Designing an antibody Fv against a Streptomyces IclR-ED domain

An arginine sits in a loop just ahead of a helix that carries acidic side chains and a methionine. It belongs to the binding site on our target, an IclR-ED domain-containing protein from an unclassified Streptomyces. All structures and binding effects here are a model's predictions, plausible but unmeasured.

Target: MSIPVGSRFPAYATAMGRVLLSGLDEDAFRAYLERVDLQPLTGHTVRDIEQLRAIITAAREERHCVADRELNQSLRAVAVPVHDRSGVPIAAADIAAGTGTRTLDELRAMVPHLRQCATGIETDLRLVSGP

Starting Fv: VH: QVQLQQSGAELVRPGTSVKISCKASGYTFTDHTMGWVKQRPGHGLEWIGDIDPSDGETNYNEKFKGKATLTADTSSSTAYMQLSSLTSEDSAVYFCATRSMGLKYWGQGTTLTVSS VL: DIQMTQSSSSFSVSLGDRTTITCKASEDLWIFLAWFQQKPGNAPRLLISGITKLQTGVPSRFSGSGSGKDYTLSITSLQTEDVATYYCQQYNKGPFTFGGGTKLEIK

The two are predicted to dock like this:
């Protein structure tokens, strides 16, 4: 399963979105949590603001995040951050897969591979961005 | 000490159905997908499909759709595979195996013989 | 379907030798390649998943390697209990498929 290019998805329900939210400073993160409306997109979508805060806090510490059927009943994903020179997450690298193809454990096993990809992107960004 | 205990050997006639059981112990049954594999001499190993016991979601090898039906009973920690419209081609050893990162723990196998 | 080819159906090897078993996939498997050992009358035993991840309880003389379409199971210092048939399996795309097996025998 793939998601169409150019689609917009609620950040709270995607692995990529959660990684990007983990890069917000404390004030921006608090403001996000105060304004977000946690629409239940599936029976698995996070519904509790405290649960979401814990998920994103763990994503910051662990430097990856999974999302299991939270956007779509048939979709799982794992994402890792891509950092700028100062160590701030500015993008995310992710893999999404159908639930019939990948278990969560199999997606988590891809984290070292995704981190290698993310490191390559970070290196290229430093070369391209110059001073 | 994960164990998967399969039901015993079956000798059946063509055109009938059989239901093979796979009772799990030593782990939380709903934590892992249960896969099923067929082995015949000269035909190697074939993946039949799997079932996620937590929600009953199944995925089948297209070759076995209509032949195999996978179910799970969480109250007894038992997975089942029903094989229907049996022919001599269905004579084989059938295994259940847990899946998380590969097929980690396997049952002992159930030999099915379909005699003409 | 992804085809898995084990080019040798059997090897005869001496105790203590290093042995490699190869497996070729028709497509890139990323990390989703496993190796199994099977002895007559028994179920397959998972040795390695994720190309290189040795399973708990499997002796360290077993190792896996490879990338793209080409994968290798290595056994250093072969022992009598290693006489078995070895299968590779891809679990990248359904239907998940196995190689035809490679039987190790003692000279």

Numbering is sequential along each chain. Initially, the light chain and CDR-H3 meet that arginine, target R102, and its neighbouring helix, while CDR-H2 reaches target R69, T99 and G100. Each mutant is built on and compared with the baseline, the best design so far.

Mutant 1. What happens with heavy-chain D52→E / light-chain W30→G? Result: it ranks about level, and the baseline stays. The longer glutamate in CDR-H2 forms a salt bridge with target R76, which aspartate only grazes, while glycine in CDR-L1 gives up tryptophan's packing against target M110 and H113. The gain and loss may cancel.

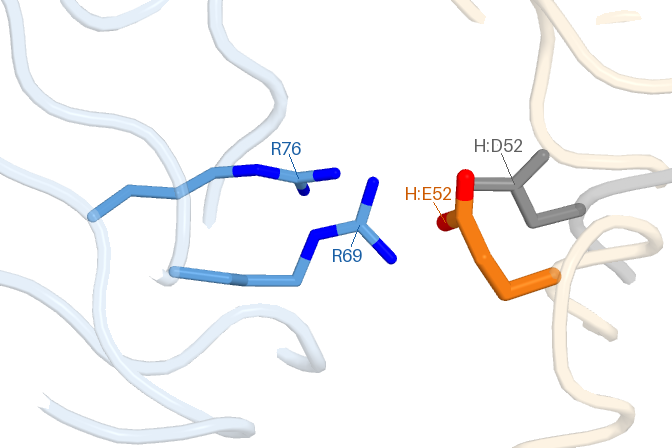
Heavy-chain D52→E, with the old side chain gray, the new one orange and target R69 and R76 blue. In every panel, a dashed line is a polar contact in that particular model; only those that persist from model to model count as bonds in the text.

Mutant 2. How does heavy-chain T33→E / light-chain W30→F fare? Result: it ranks higher and becomes the baseline. In CDR-H1, a threonine that brushes target T103 gives way to a glutamate paired with target R76. Phenylalanine keeps tryptophan's contacts with target M110 and H113, although light-chain I31 leaves that methionine. Adding a salt bridge while retaining a ring may help, but neither substitution is isolated.

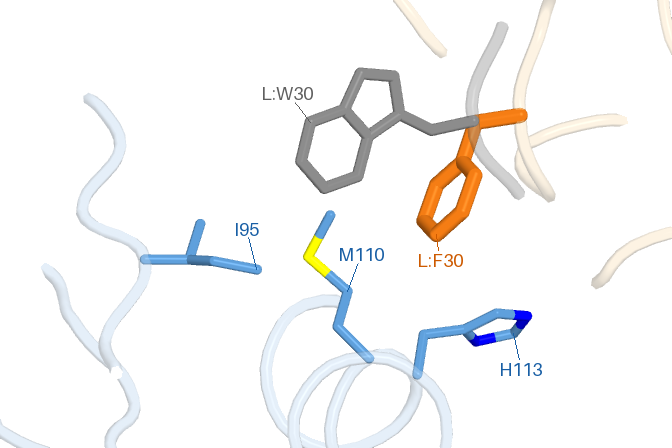
Light-chain W30→F beside target I95, M110 and H113.

Mutant 3. What does heavy-chain R99→K do? Result: it is predicted to bind far more weakly. The CDR-H3 arginine forms a salt bridge with target E106, hydrogen-bonds to the backbone of target T101 and rests on target T103, despite the nearby positive charge of target R102. The lysine mutant cannot be placed reliably, suggesting that arginine's flat, branched tip matters beyond its charge.

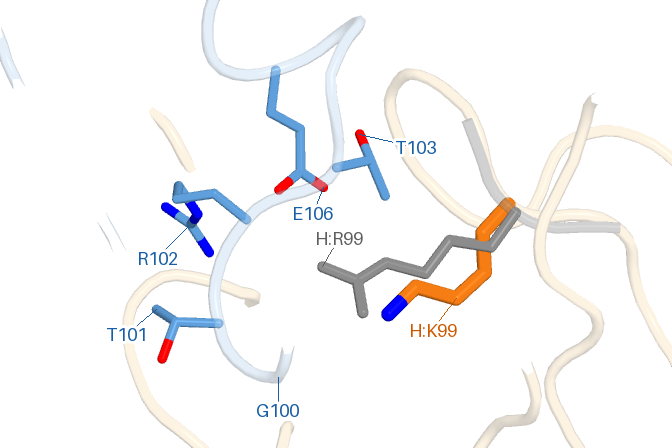
Heavy-chain R99→K among target T101, R102, T103 and E106.

Mutant 4. What about light-chain F32→Y? Result: the ranking hardly moves, so phenylalanine stays. Either ring at this CDR-L1 position lies against target R102, E106 and M110. Tyrosine adds a hydrogen bond to the target E106 backbone, and light-chain I31 picks up target M110 and H113, without evident benefit.

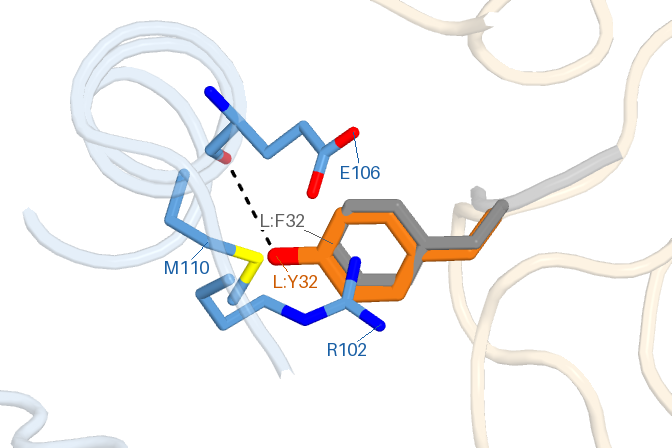
Light-chain F32→Y with target R102, E106 and M110.

Mutant 5. And heavy-chain E33→D / light-chain F32→Y together? Result: the pair roughly ties with the baseline and is not kept. Tyrosine behaves as before, while the shorter aspartate loses the salt bridge to target R76. Light-chain F30 leaves target M110 and H113 as light-chain I31 regains the methionine. The lost contacts seem dispensable in this setting.

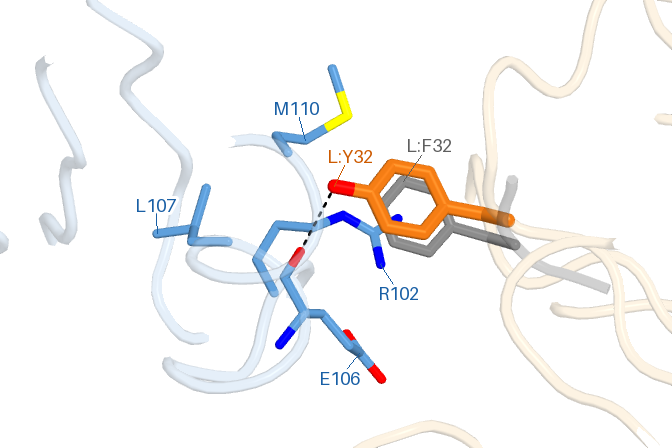
Light-chain F32→Y near target R102, E106, L107 and M110.

Mutant 6. Where does heavy-chain S54→W / S100→Y land? Result: it ranks far lower. In the baseline, heavy-chain S54 in CDR-H2 skims target H44 and R69, while heavy-chain S100 in CDR-H3 sits against target D105 and hydrogen-bonds through its backbone to target T103. No dependable binding geometry emerges for the mutant. Either bulky ring, or both, could crowd the interface.

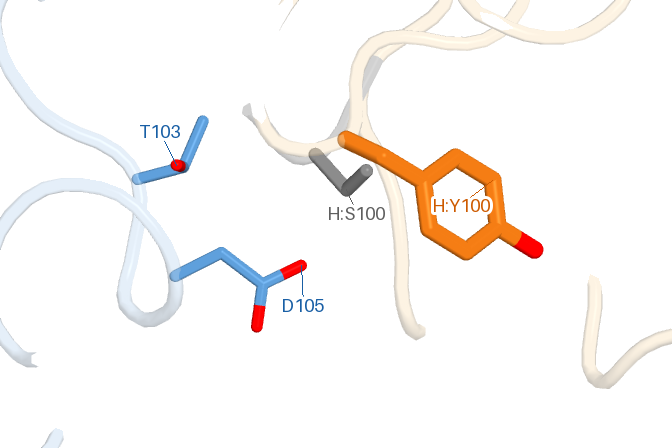
Heavy-chain S100→Y beside target T103 and D105.

Mutant 7. What follows from light-chain Y91→F? Result: predicted binding is tighter, and this is the new baseline. With or without its hydroxyl, the CDR-L3 residue lies against target E106 and hydrogen-bonds through its backbone to target R102. Light-chain I31 regains target M110, but it also does so in mutants 4 and 5, so the contacts leave this improvement unexplained.

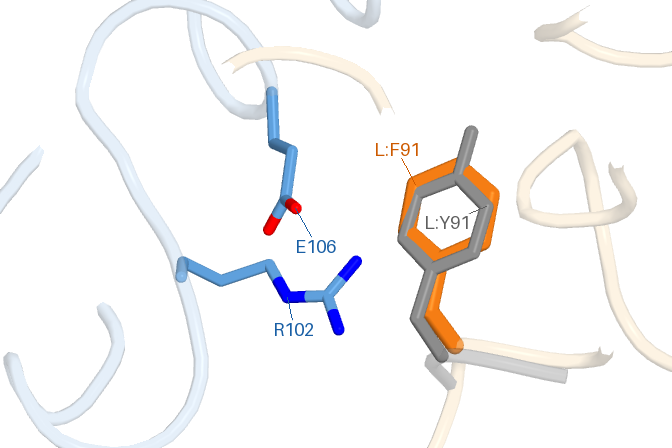
Light-chain Y91→F with target R102 and E106.

Mutant 8. How does light-chain F32→V compare? Result: it is far inferior by the score. Valine still touches target E106 but loses target R102 and M110, and light-chain F91 slips off that glutamate. New contacts, heavy-chain M101 with target D105 and light-chain I31 with target H113, do not compensate. Valine is probably too small to span the ring's surface.

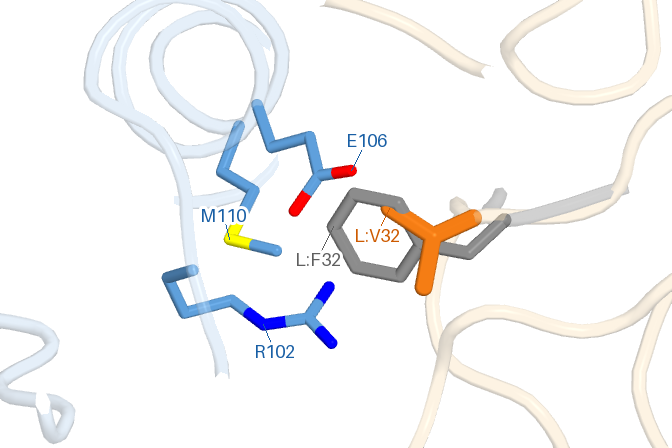
Light-chain F32→V among target R102, E106 and M110.

Mutant 9. What comes of heavy-chain R99→D? Result: the mutant ranks far lower, with no trustworthy placement on the target. A short acid replaces the arginine that reaches target E106 and the target T101 backbone. Repulsion from the glutamate may contribute, though the lysine result points to the loss of arginine itself.

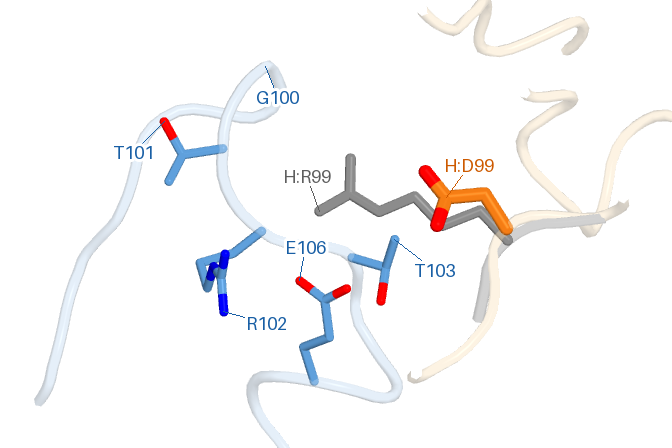
Heavy-chain R99→D overlaid on the baseline's pose, with target T101, R102, T103 and E106.

Mutant 10. What is the effect of light-chain I31→F? Result: it is predicted to bind more weakly. The CDR-L1 isoleucine contacts target A109 and M110, whereas phenylalanine keeps the alanine and trades the methionine for target H113. The compact, branched side chain seems to fit this stretch of helix better.

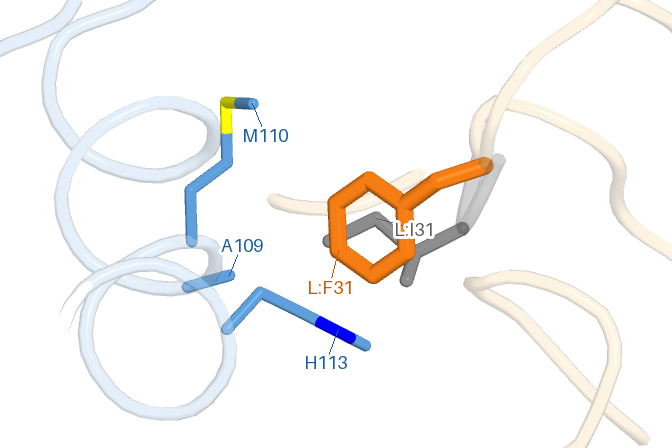
Light-chain I31→F beside target A109, M110 and H113.

Mutant 11. How about heavy-chain D52→N / light-chain I31→L? Result: it ranks lower. In the current baseline, heavy-chain D52 forms salt bridges with target R69 and R76, which neutral asparagine only brushes. Leucine loses isoleucine's contact with target A109 and scarcely reaches target M110. Either loss could be responsible.

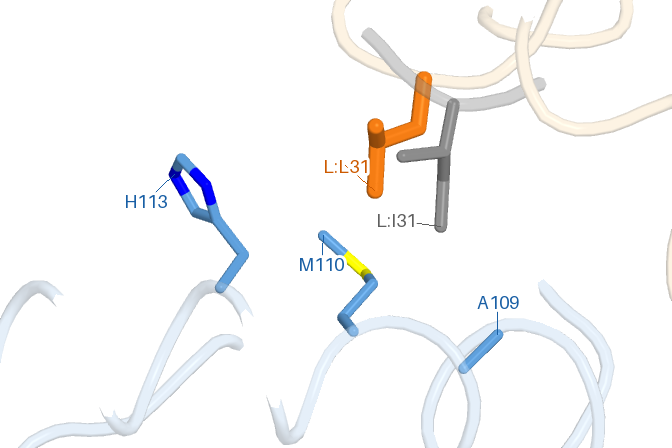
Light-chain I31→L near target A109, M110 and H113.

Mutant 12. What does heavy-chain D55→G change? Result: predicted binding is about the same, and the baseline stands. Glycine removes this CDR-H2 residue's salt bridge with target R69, leaving a glancing contact. That pairing apparently adds little, as is common when water competes for charged groups.

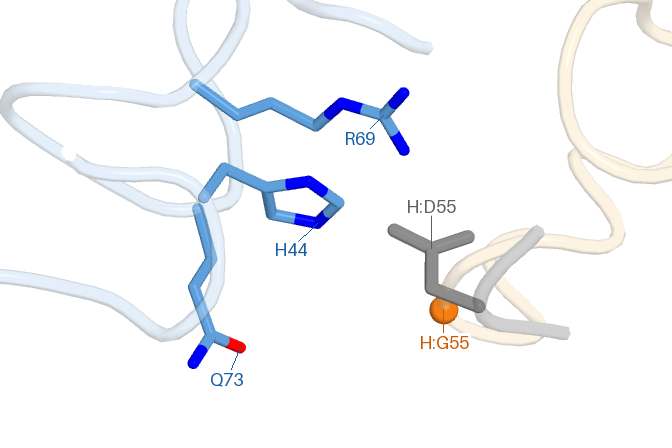
Heavy-chain D55→G with target H44, R69 and Q73.

Mutant 13. How does heavy-chain S100→E / light-chain F30→Y perform? Result: by the score, it is far inferior. Glutamate loses serine's backbone hydrogen bond to target T103 and sits loosely by target D105 and E106, where like charges may repel. Tyrosine does not keep phenylalanine's packing against target M110 and H113. Mutants 1 and 5 tolerate losing that packing, making glutamate the likelier, though unproven, cause.

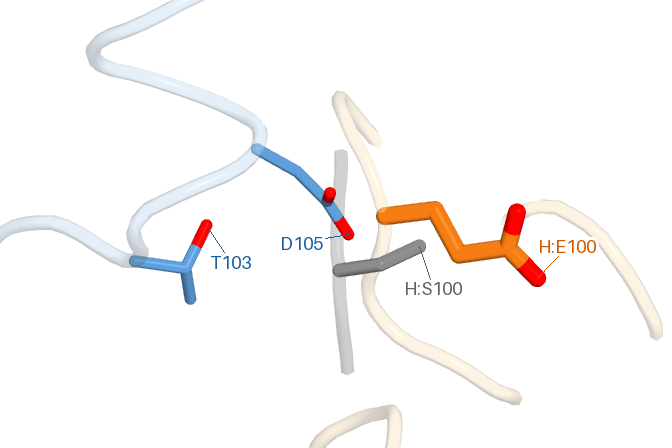
Heavy-chain S100→E beside target T103 and D105.

Mutant 14. What happens with heavy-chain S100→G? Result: it ranks about even, so serine is retained. Glycine preserves the backbone hydrogen bond to target T103, and heavy-chain M101 takes over the contact with target D105. The backbone appears to matter more here than serine's side chain.

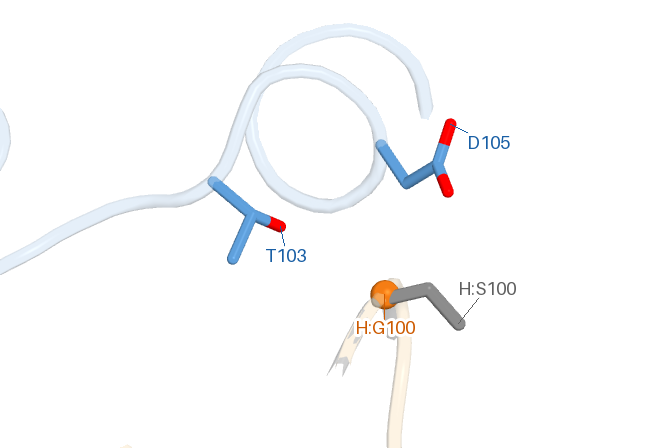
Heavy-chain S100→G near target T103 and D105.

Mutant 15. Where does light-chain F32→L rank? Result: lower than the baseline. Leucine holds target E106 and M110 but loses target R102, and light-chain F91 again parts from the glutamate. The drop is smaller than with valine, consistent with leucine covering more of the ring's footprint.

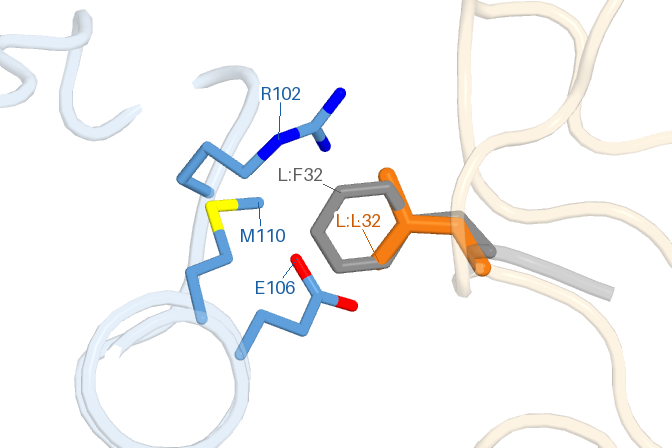
Light-chain F32→L with target R102, E106 and M110.

Mutant 16. What about heavy-chain D52→I / E57→K? Result: it is superior by the score and becomes the baseline. Isoleucine gives up aspartate's salt bridges, only grazing target R69, R76 and T99. Lysine, also in CDR-H2, hydrogen-bonds to target T99 as glutamate does, and additionally to target S74. Its longer reach may help, but the substitutions cannot be credited separately.

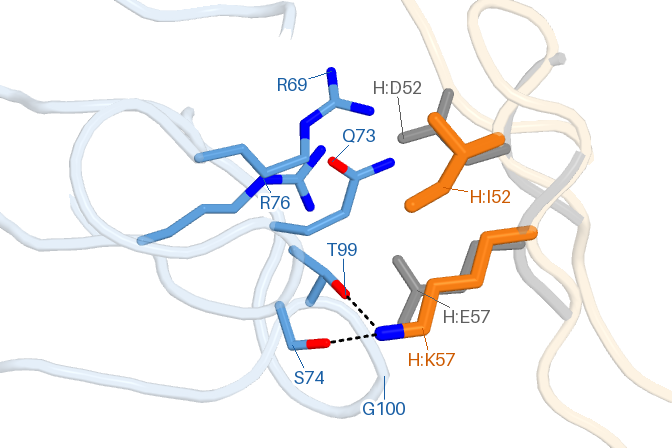
Heavy-chain D52→I / E57→K among target R69, S74, R76 and T99.

Mutant 16 is the best design overall, carrying heavy-chain T33→E / D52→I / E57→K and light-chain W30→F / Y91→F. It ranks far higher than the start, and its interface is predicted with moderate confidence.

Final Fv: VH: QVQLQQSGAELVRPGTSVKISCKASGYTFTDHEMGWVKQRPGHGLEWIGDIIPSDGKTNYNEKFKGKATLTADTSSSTAYMQLSSLTSEDSAVYFCATRSMGLKYWGQGTTLTVSS VL: DIQMTQSSSSFSVSLGDRTTITCKASEDLFIFLAWFQQKPGNAPRLLISGITKLQTGVPSRFSGSGSGKDYTLSITSLQTEDVATYYCQQFNKGPFTFGGGTKLEIK

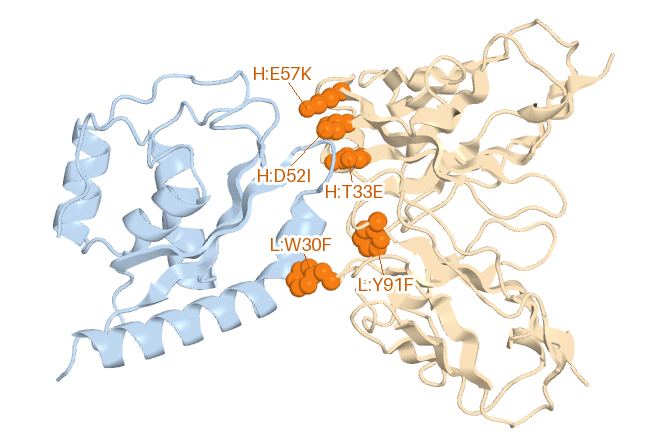
The final complex, with the target pale blue, the binder pale orange and side chains that differ from the start as orange spheres.

So what does this target want? The predictions most strongly favor arginine at heavy-chain 99, linking target T101 and E106, and an aromatic ring at light-chain 32, spanning target R102, E106 and M110. Around these they favor phenylalanine at light-chain 91, isoleucine at light-chain 31, and serine or glycine at heavy-chain 100, whose backbone bonds to target T103.

Other preferences rest on paired substitutions: glutamate at heavy-chain 33, facing target R76, with phenylalanine at light-chain 30; and lysine at heavy-chain 57, reaching target S74 and T99, with isoleucine at heavy-chain 52.

The predictions argue against replacing heavy-chain R99, even with lysine, swapping light-chain F32 for a smaller aliphatic residue, or putting phenylalanine at light-chain 31. Less certainly, they disfavor bulk or negative charge at heavy-chain 100. Salt bridges to target R69 and R76 can come and go without a matching change in rank, so they are a poor guide on their own.